Mutating a nanobody against a bacterial SnoaL-like domain-containing protein

Target, a bacterial SnoaL-like domain-containing protein: MDLDILTQPAVRLAIEALQHGDHAGWMAQFSADATLTDDGLPANFHKFSEHAMGHERFTSIDRVENHGLDVYGGFHSDRWGDFNTYFKFQLDVNGKIRQLDIGQDS

Starting nanobody, numbered sequentially along the chain: EVQLVESGGGLVQAGGSLRLSCAASGFTVSTYITGWYRQAPGKQRVVVASINYNGIILYANSVKGRFTISRDNAKNTVYLQMNSLKPEDTAVYYCARLLGTFLGEVDSWGQGTQVTVSS

Co-folded model of the target and the binder:
Amino acid sequence: MDLDILTQPAVRLAIEALQHGDHAGWMAQFSADATLTDDGLPANFHKFSEHAMGHERFTSIDRVENHGLDVYGGFHSDRWGDFNTYFKFQLDVNGKIRQLDIGQDS
Amino acid sequence: EVQLVESGGGLVQAGGSLRLSCAASGFTVSTYITGWYRQAPGKQRVVVASINYNGIILYANSVKGRFTISRDNAKNTVYLQMNSLKPEDTAVYYCARLLGTFLGEVDSWGQGTQVTVSS
């Protein structure tokens, strides 16, 4: 999978970590107080991070919007199979991810 | 207030069929993930089937080909059609609303409906 379309360094590194099931590499891109929504509902970021690594991944990156922060693509979950997803990142002033919004792309 | 009310449980002989209904209020079933869980005596509550807002469906391997989940958005109701029932399907069946696609944690439970399959 070609991740060169991901122009924001923290986003590229986070998604690269996700693709390889690299929990430590994933966590390194997030602030200590990072928050998560899942289909628009507040969710536990640390539980997601533990659940997803090694079990969920992008199968394609179809488009990137919002200056490299909104990523859309095909996605695989061991639980749900294949579907279209969004991952929308918000960075803090230090370039760490402070909020991630994920869900099914409609 | 979110409520989920199950109905349609009962006693049935092996090989028989039942249809469970889950009437939802306080939210729109088409905008959340809704699922069926079951709890056999002395065991943990486990997922049977779920349907998300895009119509993607998951089944536990033990019920694939026998159970069908469906949704009627006009009635705000989710169904579980159970065919070819076996004694091991005996359990209390619960309707649930799930927190988003990725976590799969249950946010709200129904009261449960008993399904008993006799040999």
């Amino acid at each position: 999978m070609d991740l060169d379309i991901l122009t924001q360094p923290a986003v590229r590194l986070a998604i690269e970590a996700l693709q390889h099931g690299d929990h430590a590499g994933w966590m390194a891109q997030f602030s200590a107080d990072a928050t998560l929504t899942d289909d628009g509902l507040p969710a536990n970021f640390h539980k997601f991070s533990e659940h997803a690594m090694g079990h969920e991944r992008f199968t394609s990156i179809d488009r990137v919007e919002n200056h490299g922060l909104d990523v859309y693509g095909g996605f695989h979950s061991d639980r749900w199979g294949d579907f279209n997803t969004y991952f929308k990142f918000q960075l803090d002033v230090n370039g760490k991810i402070r909020q991630l919004d994920i869900g099914q792309d409609s | 207030e979110v409520q989920l009310v199950e109905s349609g449980g009962g006693l049935v002989q092996a090989g028989g069929s039942l249809r469970l209904s889950c009437a939802a209020s306080g939210f729109t079933v088409s905008t959340y993930i809704t699922g069926w869980y079951r709890q056999a005596p002395g065991k943990q509550r486990v997922v049977v089937a779920s349907i998300n807002y895009n119509g993607i469906i998951l089944y536990a391997n033990s019920v694939k080909g026998r159970f069908t989940i469906s949704r009627d958005n006009a009635k705000n109701t989710v169904y579980l059609q159970m065919n070819s029932l076996k004694p091991e399907d005996t359990a209390v069946y619960y309707c649930a609303r799930l927190l988003g696609t990725f976590l799969g944690e249950v946010d709200s439970w129904g009261q449960g409906t008993q399904v008993t399959v006799s040999s």

All structures and outcomes here come from comparing computed models, and none is measured.

1. The variant with G to I at position 100 is predicted to bind less strongly than the starting design, which remains the incumbent. Binder G100, in CDR3, only grazes target D38 and D39. A branched side chain may fit poorly in place of flexible glycine, but the variant has no reliable pose to confirm this.

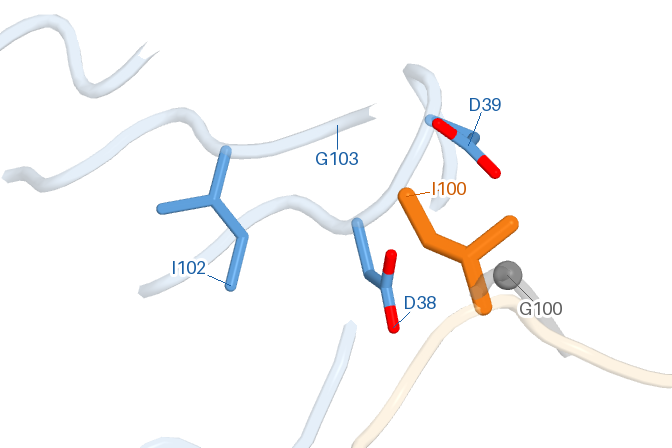
G to I at position 100 with target D38, D39, I102 and G103; the old side chain is gray, the new one orange and the target's residues blue. Throughout, dashed lines are the polar contacts of just the one model drawn; some don't hold up in repeat predictions, and the text doesn't count them.

2. In the model, G to E at position 104 looks neither better nor worse than the incumbent, and it is not kept. Binder G104, also in CDR3, lightly touches target R79. Glutamate could in principle pair with that arginine, but its placement is uncertain.

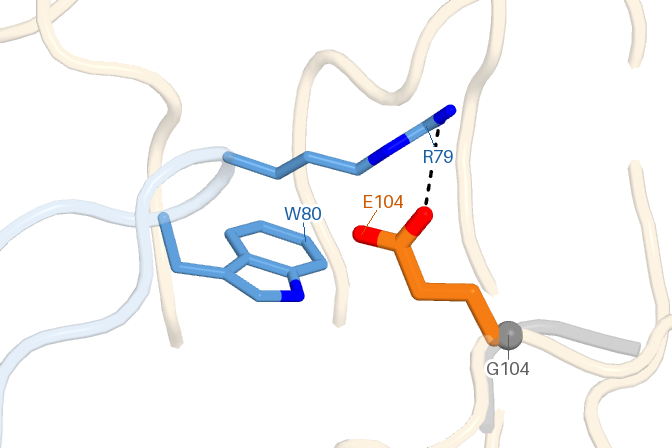
G to E at position 104 with target R79 and W80.

3. For Y to R at position 53, the computed verdict is beneficial, and this variant becomes the incumbent. The CDR2 tyrosine lies against target D39 and Q104, whereas arginine hydrogen bonds to the backbone of target D39 and rests on L41. A long chain tipped with hydrogen bond donors plausibly suits this loop. Binder N52 also gains a hydrogen bond to target D39, and binder I33 and V47 reach target L41 and R79 respectively, although CDR3 loses some packing.

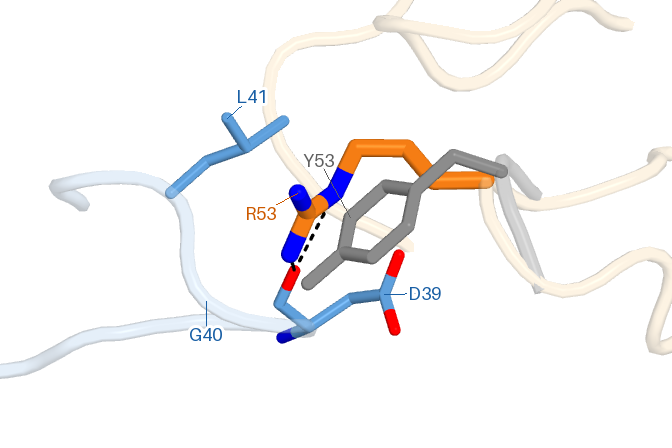
Y to R at position 53 with target D39, G40 and L41.

4. The variant with Y to W at position 59, G to Y at 100 and F to N at 102 is expected to bind far less strongly and is dropped. Binder Y59 and G100 hardly reach the target, but F102 nestles among target F48, F75, F83, F87 and I102. Polar asparagine may suit that hydrophobic pocket poorly, though the pose is unresolved and the mutations cannot be separated.

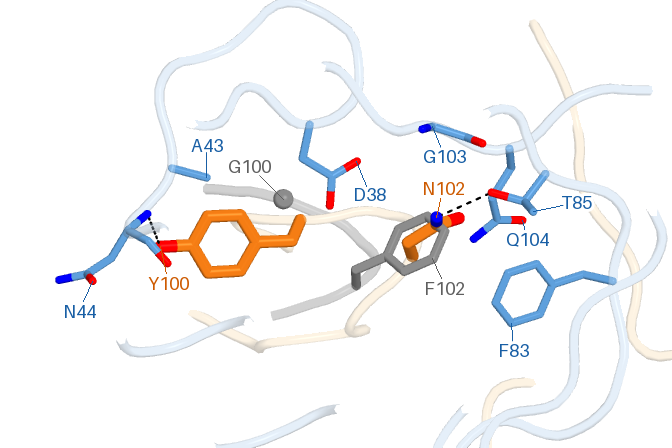
F to N at position 102 and G to Y at 100 with target D38, F83 and Q104.

5. With E to D at position 105, predicted binding looks about equal to that of the incumbent, which stays. Both acids form a salt bridge from CDR3 to K47 on a target helix, and aspartate also packs against that lysine. Either length seems able to supply the charge.

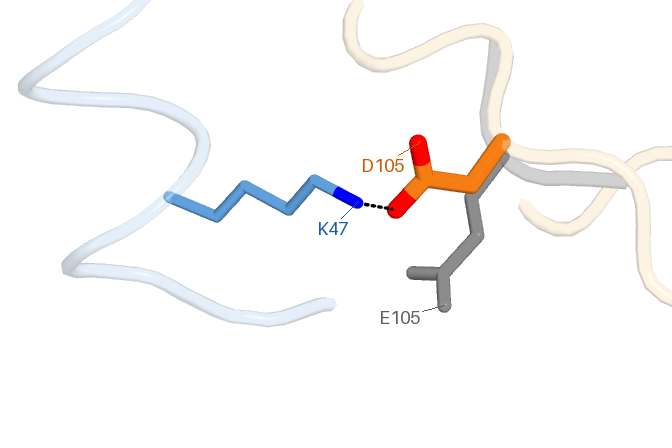
E to D at position 105 with target K47.

6. The computed verdict on L to E at position 103 is inconsequential, so leucine stays. Binder L103 makes backbone hydrogen bonds to target D38 and R79 and leans on K47 and H51. Glutamate retains only the D38 and K47 contacts, and binder T101 loses its packing on target W80. The nearby lysine's positive charge may help offset these losses.

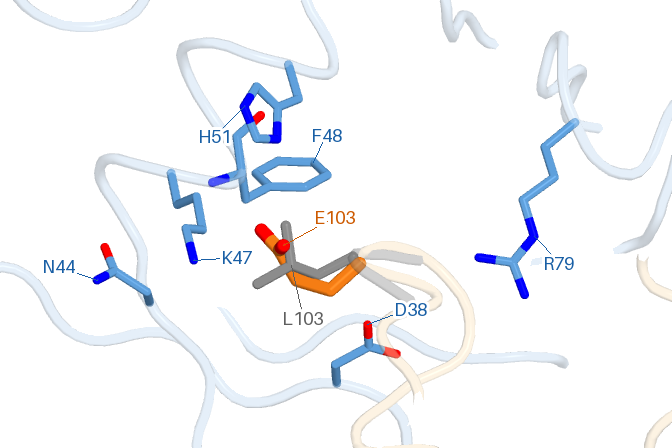
L to E at position 103 with target D38, K47, H51 and R79.

7. The variant with I to T at position 56, L to R at 103 and E to R at 105 is predicted to bind much less strongly and is discarded. In the incumbent, binder I56 rests on target Q104 and S106, while binder L103 and E105 both meet target K47. Arginines there would remove the salt bridge and could repel the lysine. This remains an inference, since the mutations come together and give no dependable pose.

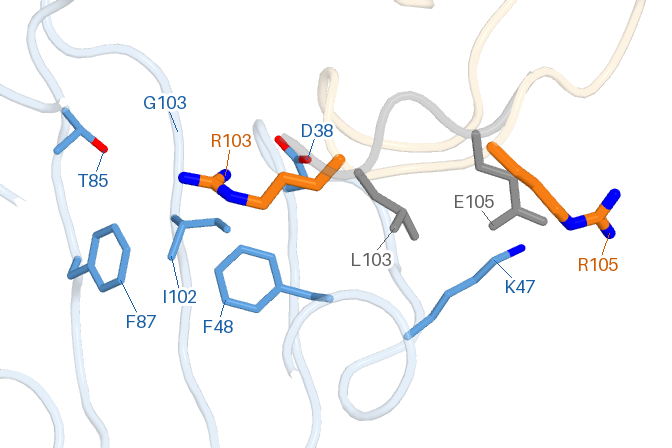
L to R at position 103 and E to R at 105 with target D38, K47 and F48.

8. With R to N at position 53 and G to R at 100, the modelled binder looks far worse than the incumbent, which stands. Asparagine may be too short to reproduce the contacts of binder R53 with target D39 and L41, and arginine at 100 may crowd target D38. The variant cannot be placed reliably, so either or both could be responsible.

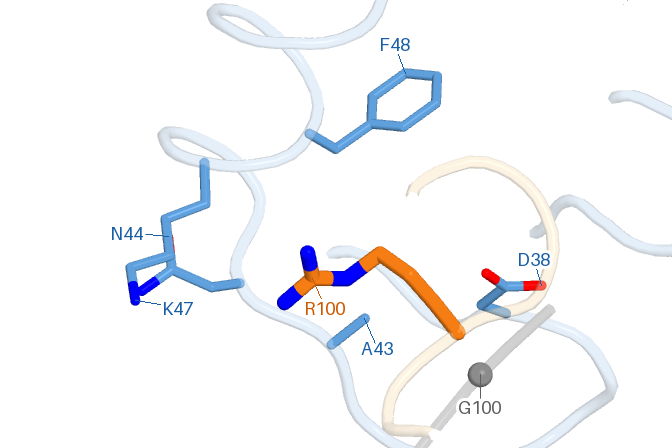
G to R at position 100 with target D38, A43, N44, K47 and F48.

9. For F to S at position 102, the predicted verdict is detrimental, and phenylalanine stays. Serine keeps the backbone hydrogen bond to target D38, adds another through its side chain and still touches target F48. However, it loses target F75, F83, F87, I102 and G103. This single mutation suggests that an extra hydrogen bond does not repay leaving the hydrophobic pocket unfilled.

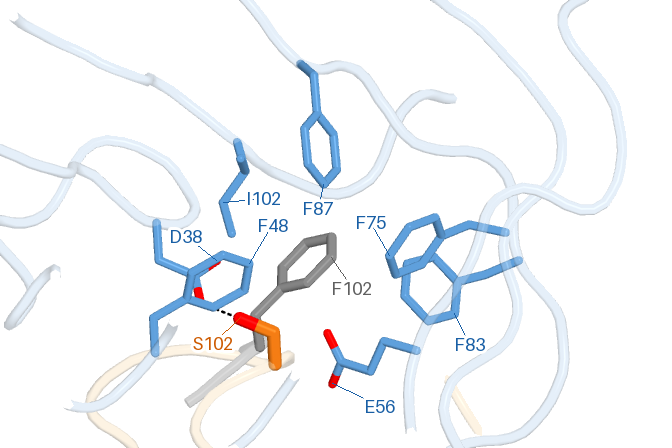
F to S at position 102 with target D38, F48, F75, F83 and F87.

10. The variant with I to R at position 56 and F to I at 102 is expected to bind about as strongly as the incumbent and is not adopted. Binder R56 lies on target Q104 and S106, as isoleucine does. Binder I102 covers less of the pocket than phenylalanine but holds target F83, I102 and G103, along with the backbone bond to D38. An aromatic ring therefore seems dispensable, unless the mutations offset each other.

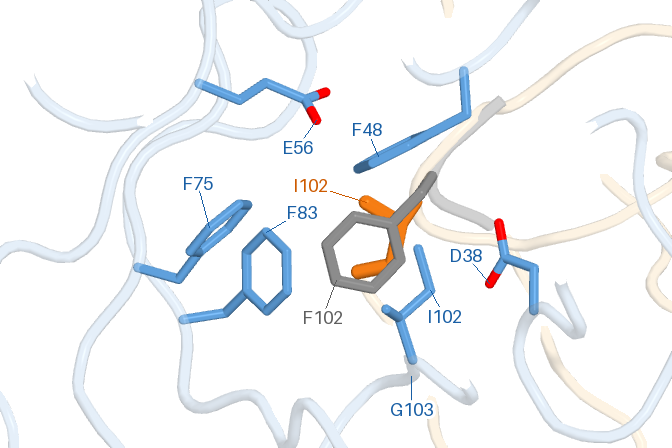
F to I at position 102 with target D38, F83, I102 and G103.

11. With I to T at position 57 and E to D at 105, the variant looks like a better binder in the model and becomes the incumbent. Binder I57 only brushes target Q104, whereas T57 makes a backbone hydrogen bond to it. Binder D105 preserves the salt bridge with target K47. Because D105 alone is neutral in variant 5, threonine is the likelier source of the gain, perhaps by seating CDR2 against the target strand.

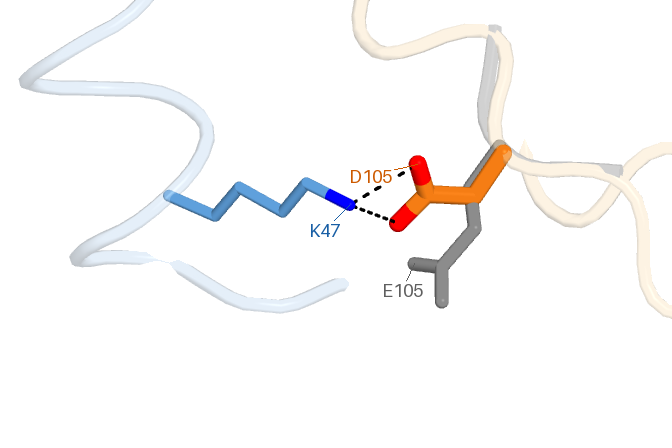
E to D at position 105 with target K47.

12. The computed verdict on I to K at position 33 with R to Y at 53 is detrimental, and neither is kept. In CDR1, lysine trades packing on target D39 and L41 for a salt bridge with D39. Binder Y53 still bonds to the backbone of target D39 but misses L41, and binder N52 loses its hold on D39. The new charge pair apparently fails to replace this network.

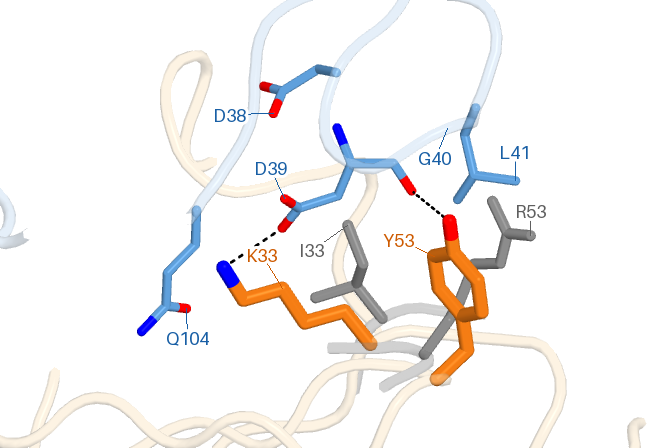
R to Y at position 53 and I to K at 33 with target D39, G40 and L41.

13. The variant with G to N at position 100, F to I at 102 and G to A at 104 is predicted to bind far more strongly and takes over as incumbent. Binder N100 now packs against target D38, while A104 only skims target R79 and W80. Binder I102 touches fewer aromatic residues but adds backbone hydrogen bonds to target R79 and W80. Binder T101 gains a hydrogen bond to target D39, and framework N61 and K64 reach target G81 and D82 respectively. CDR3 seems to settle more closely as a whole, and no single mutation can take the credit.

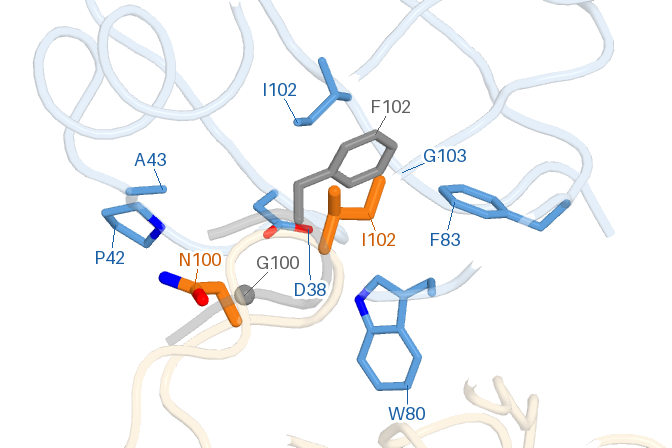
F to I at position 102 and G to N at 100 with target D38, W80 and F83.

14. With L to V at position 99, I to V at 102 and D to E at 105, predicted binding looks far worse, and the incumbent stays. Binder position 99 remains marginal, and E105 keeps the bridge to target K47. Binder V102 has the same packing partners as isoleucine but loses the backbone bonds to target R79 and W80, while CDR2 loses bonds to target D39 and Q104. Together, these conservative mutations may shift both loops.

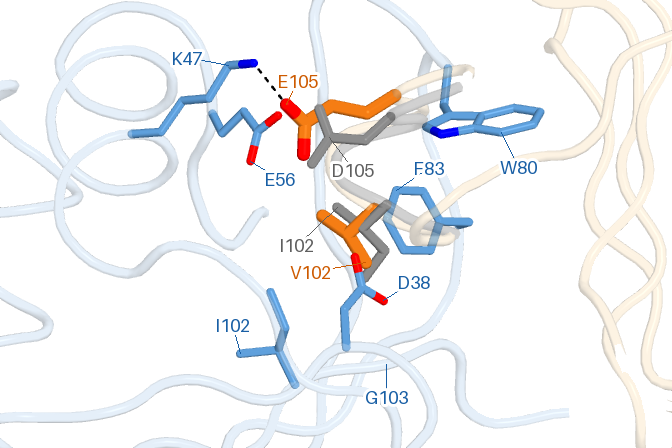
I to V at position 102 and D to E at 105 with target D38, K47, W80 and F83.

15. For L to K at position 58 with L to F at 103, the modelled verdict is strongly detrimental, so both leucines stay. Binder L58 sits against target W80, F83 and Q104, and binder L103 now against target L36, D38 and F48. Lysine would bring charge to an aromatic patch, and phenylalanine may be too bulky, but there is no trustworthy pose to test either idea.

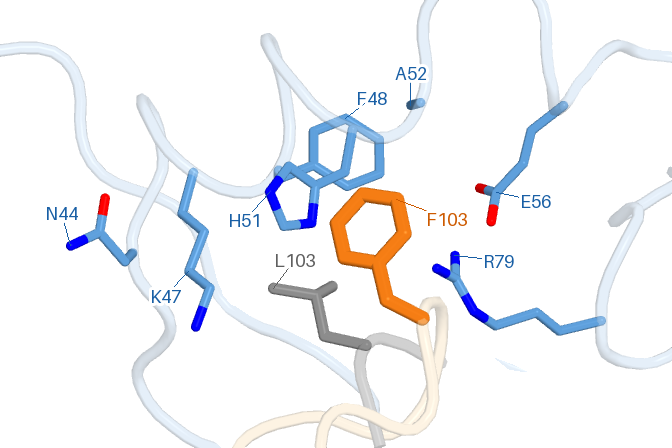
L to F at position 103 with target K47, F48, H51 and R79.

16. The variant with T to H at position 101 and I to F at 102 is expected to bind much less strongly and is set aside. Histidine loses threonine's hydrogen bond to target D39 and its backbone bond to W80. Phenylalanine reaches target F75 but gives up the backbone bonds to R79 and W80. Since earlier incumbents accommodate F102, the trouble may lie in histidine or in the added bulk within this remodelled loop.

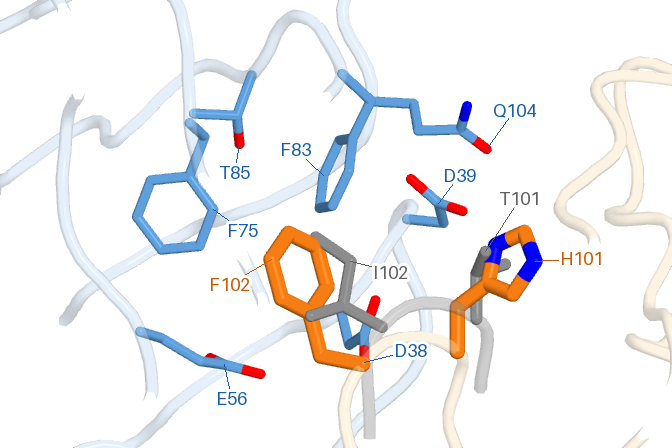
I to F at position 102 and T to H at 101 with target D38, D39, F75 and F83.

17. With L to F at position 58, the variant looks like a far worse binder in the model, and the incumbent is retained. The ring still meets target W80 and F83 but loses Q104. Despite some new packing elsewhere, framework N61 and K64 let go of target G81 and D82. The larger side chain may prop this part of the interface open.

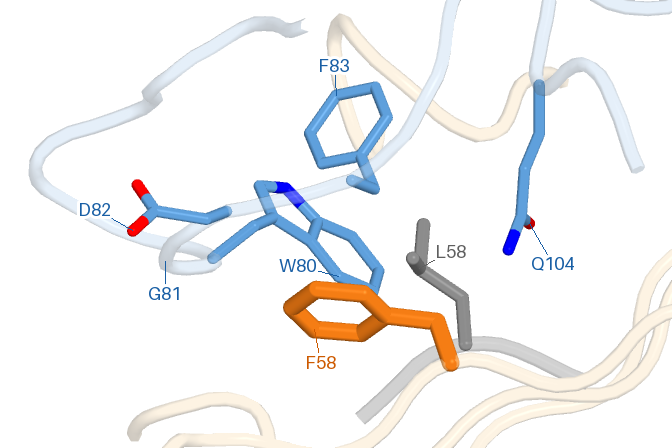
L to F at position 58 with target W80, G81, D82, F83 and Q104.

The best design overall is variant 13, predicted to bind far better than the start. It carries Y to R at position 53, I to T at 57, G to N at 100, F to I at 102, G to A at 104 and E to D at 105.

Final sequence: EVQLVESGGGLVQAGGSLRLSCAASGFTVSTYITGWYRQAPGKQRVVVASINRNGITLYANSVKGRFTISRDNAKNTVYLQMNSLKPEDTAVYYCARLLNTILADVDSWGQGTQVTVSS

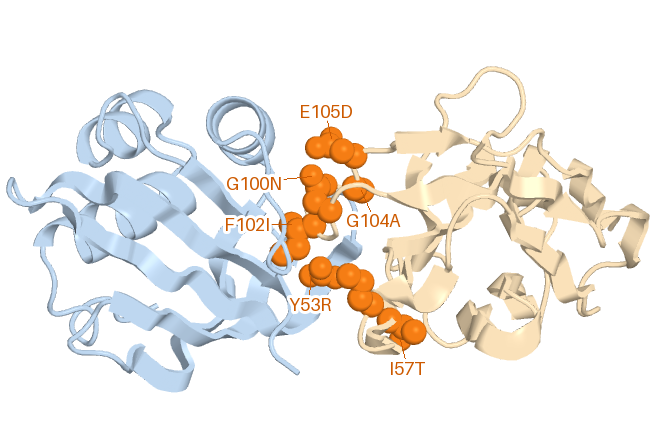
The whole final complex, with the target pale blue, the binder pale orange and the side chains that differ from the start as orange spheres.

The predictions favor a binder whose CDR3 positions 101 to 103 make backbone hydrogen bonds to target D38, R79 and W80. Position 102 calls for a substantial hydrophobic side chain, with isoleucine doing best in the company of binder N100, T101 and A104. Position 103 tolerates leucine or glutamate in the setting tested, and an acid at 105 pairs with target K47. Outside CDR3, the models favor binder I33, N52 and R53 around target D39 and L41, threonine at 57 beside target Q104, and leucine at 58 against target W80 and F83.

The clearest things to avoid are isoleucine at binder position 100, serine at 102 and phenylalanine at 58, each predicted to weaken binding alone. With less certainty, because they appear only in combinations, the predictions also disfavor large residues at 100 and 101, asparagine or valine at 102, phenylalanine at 103, and positive charge at 33, 58, 103 or 105.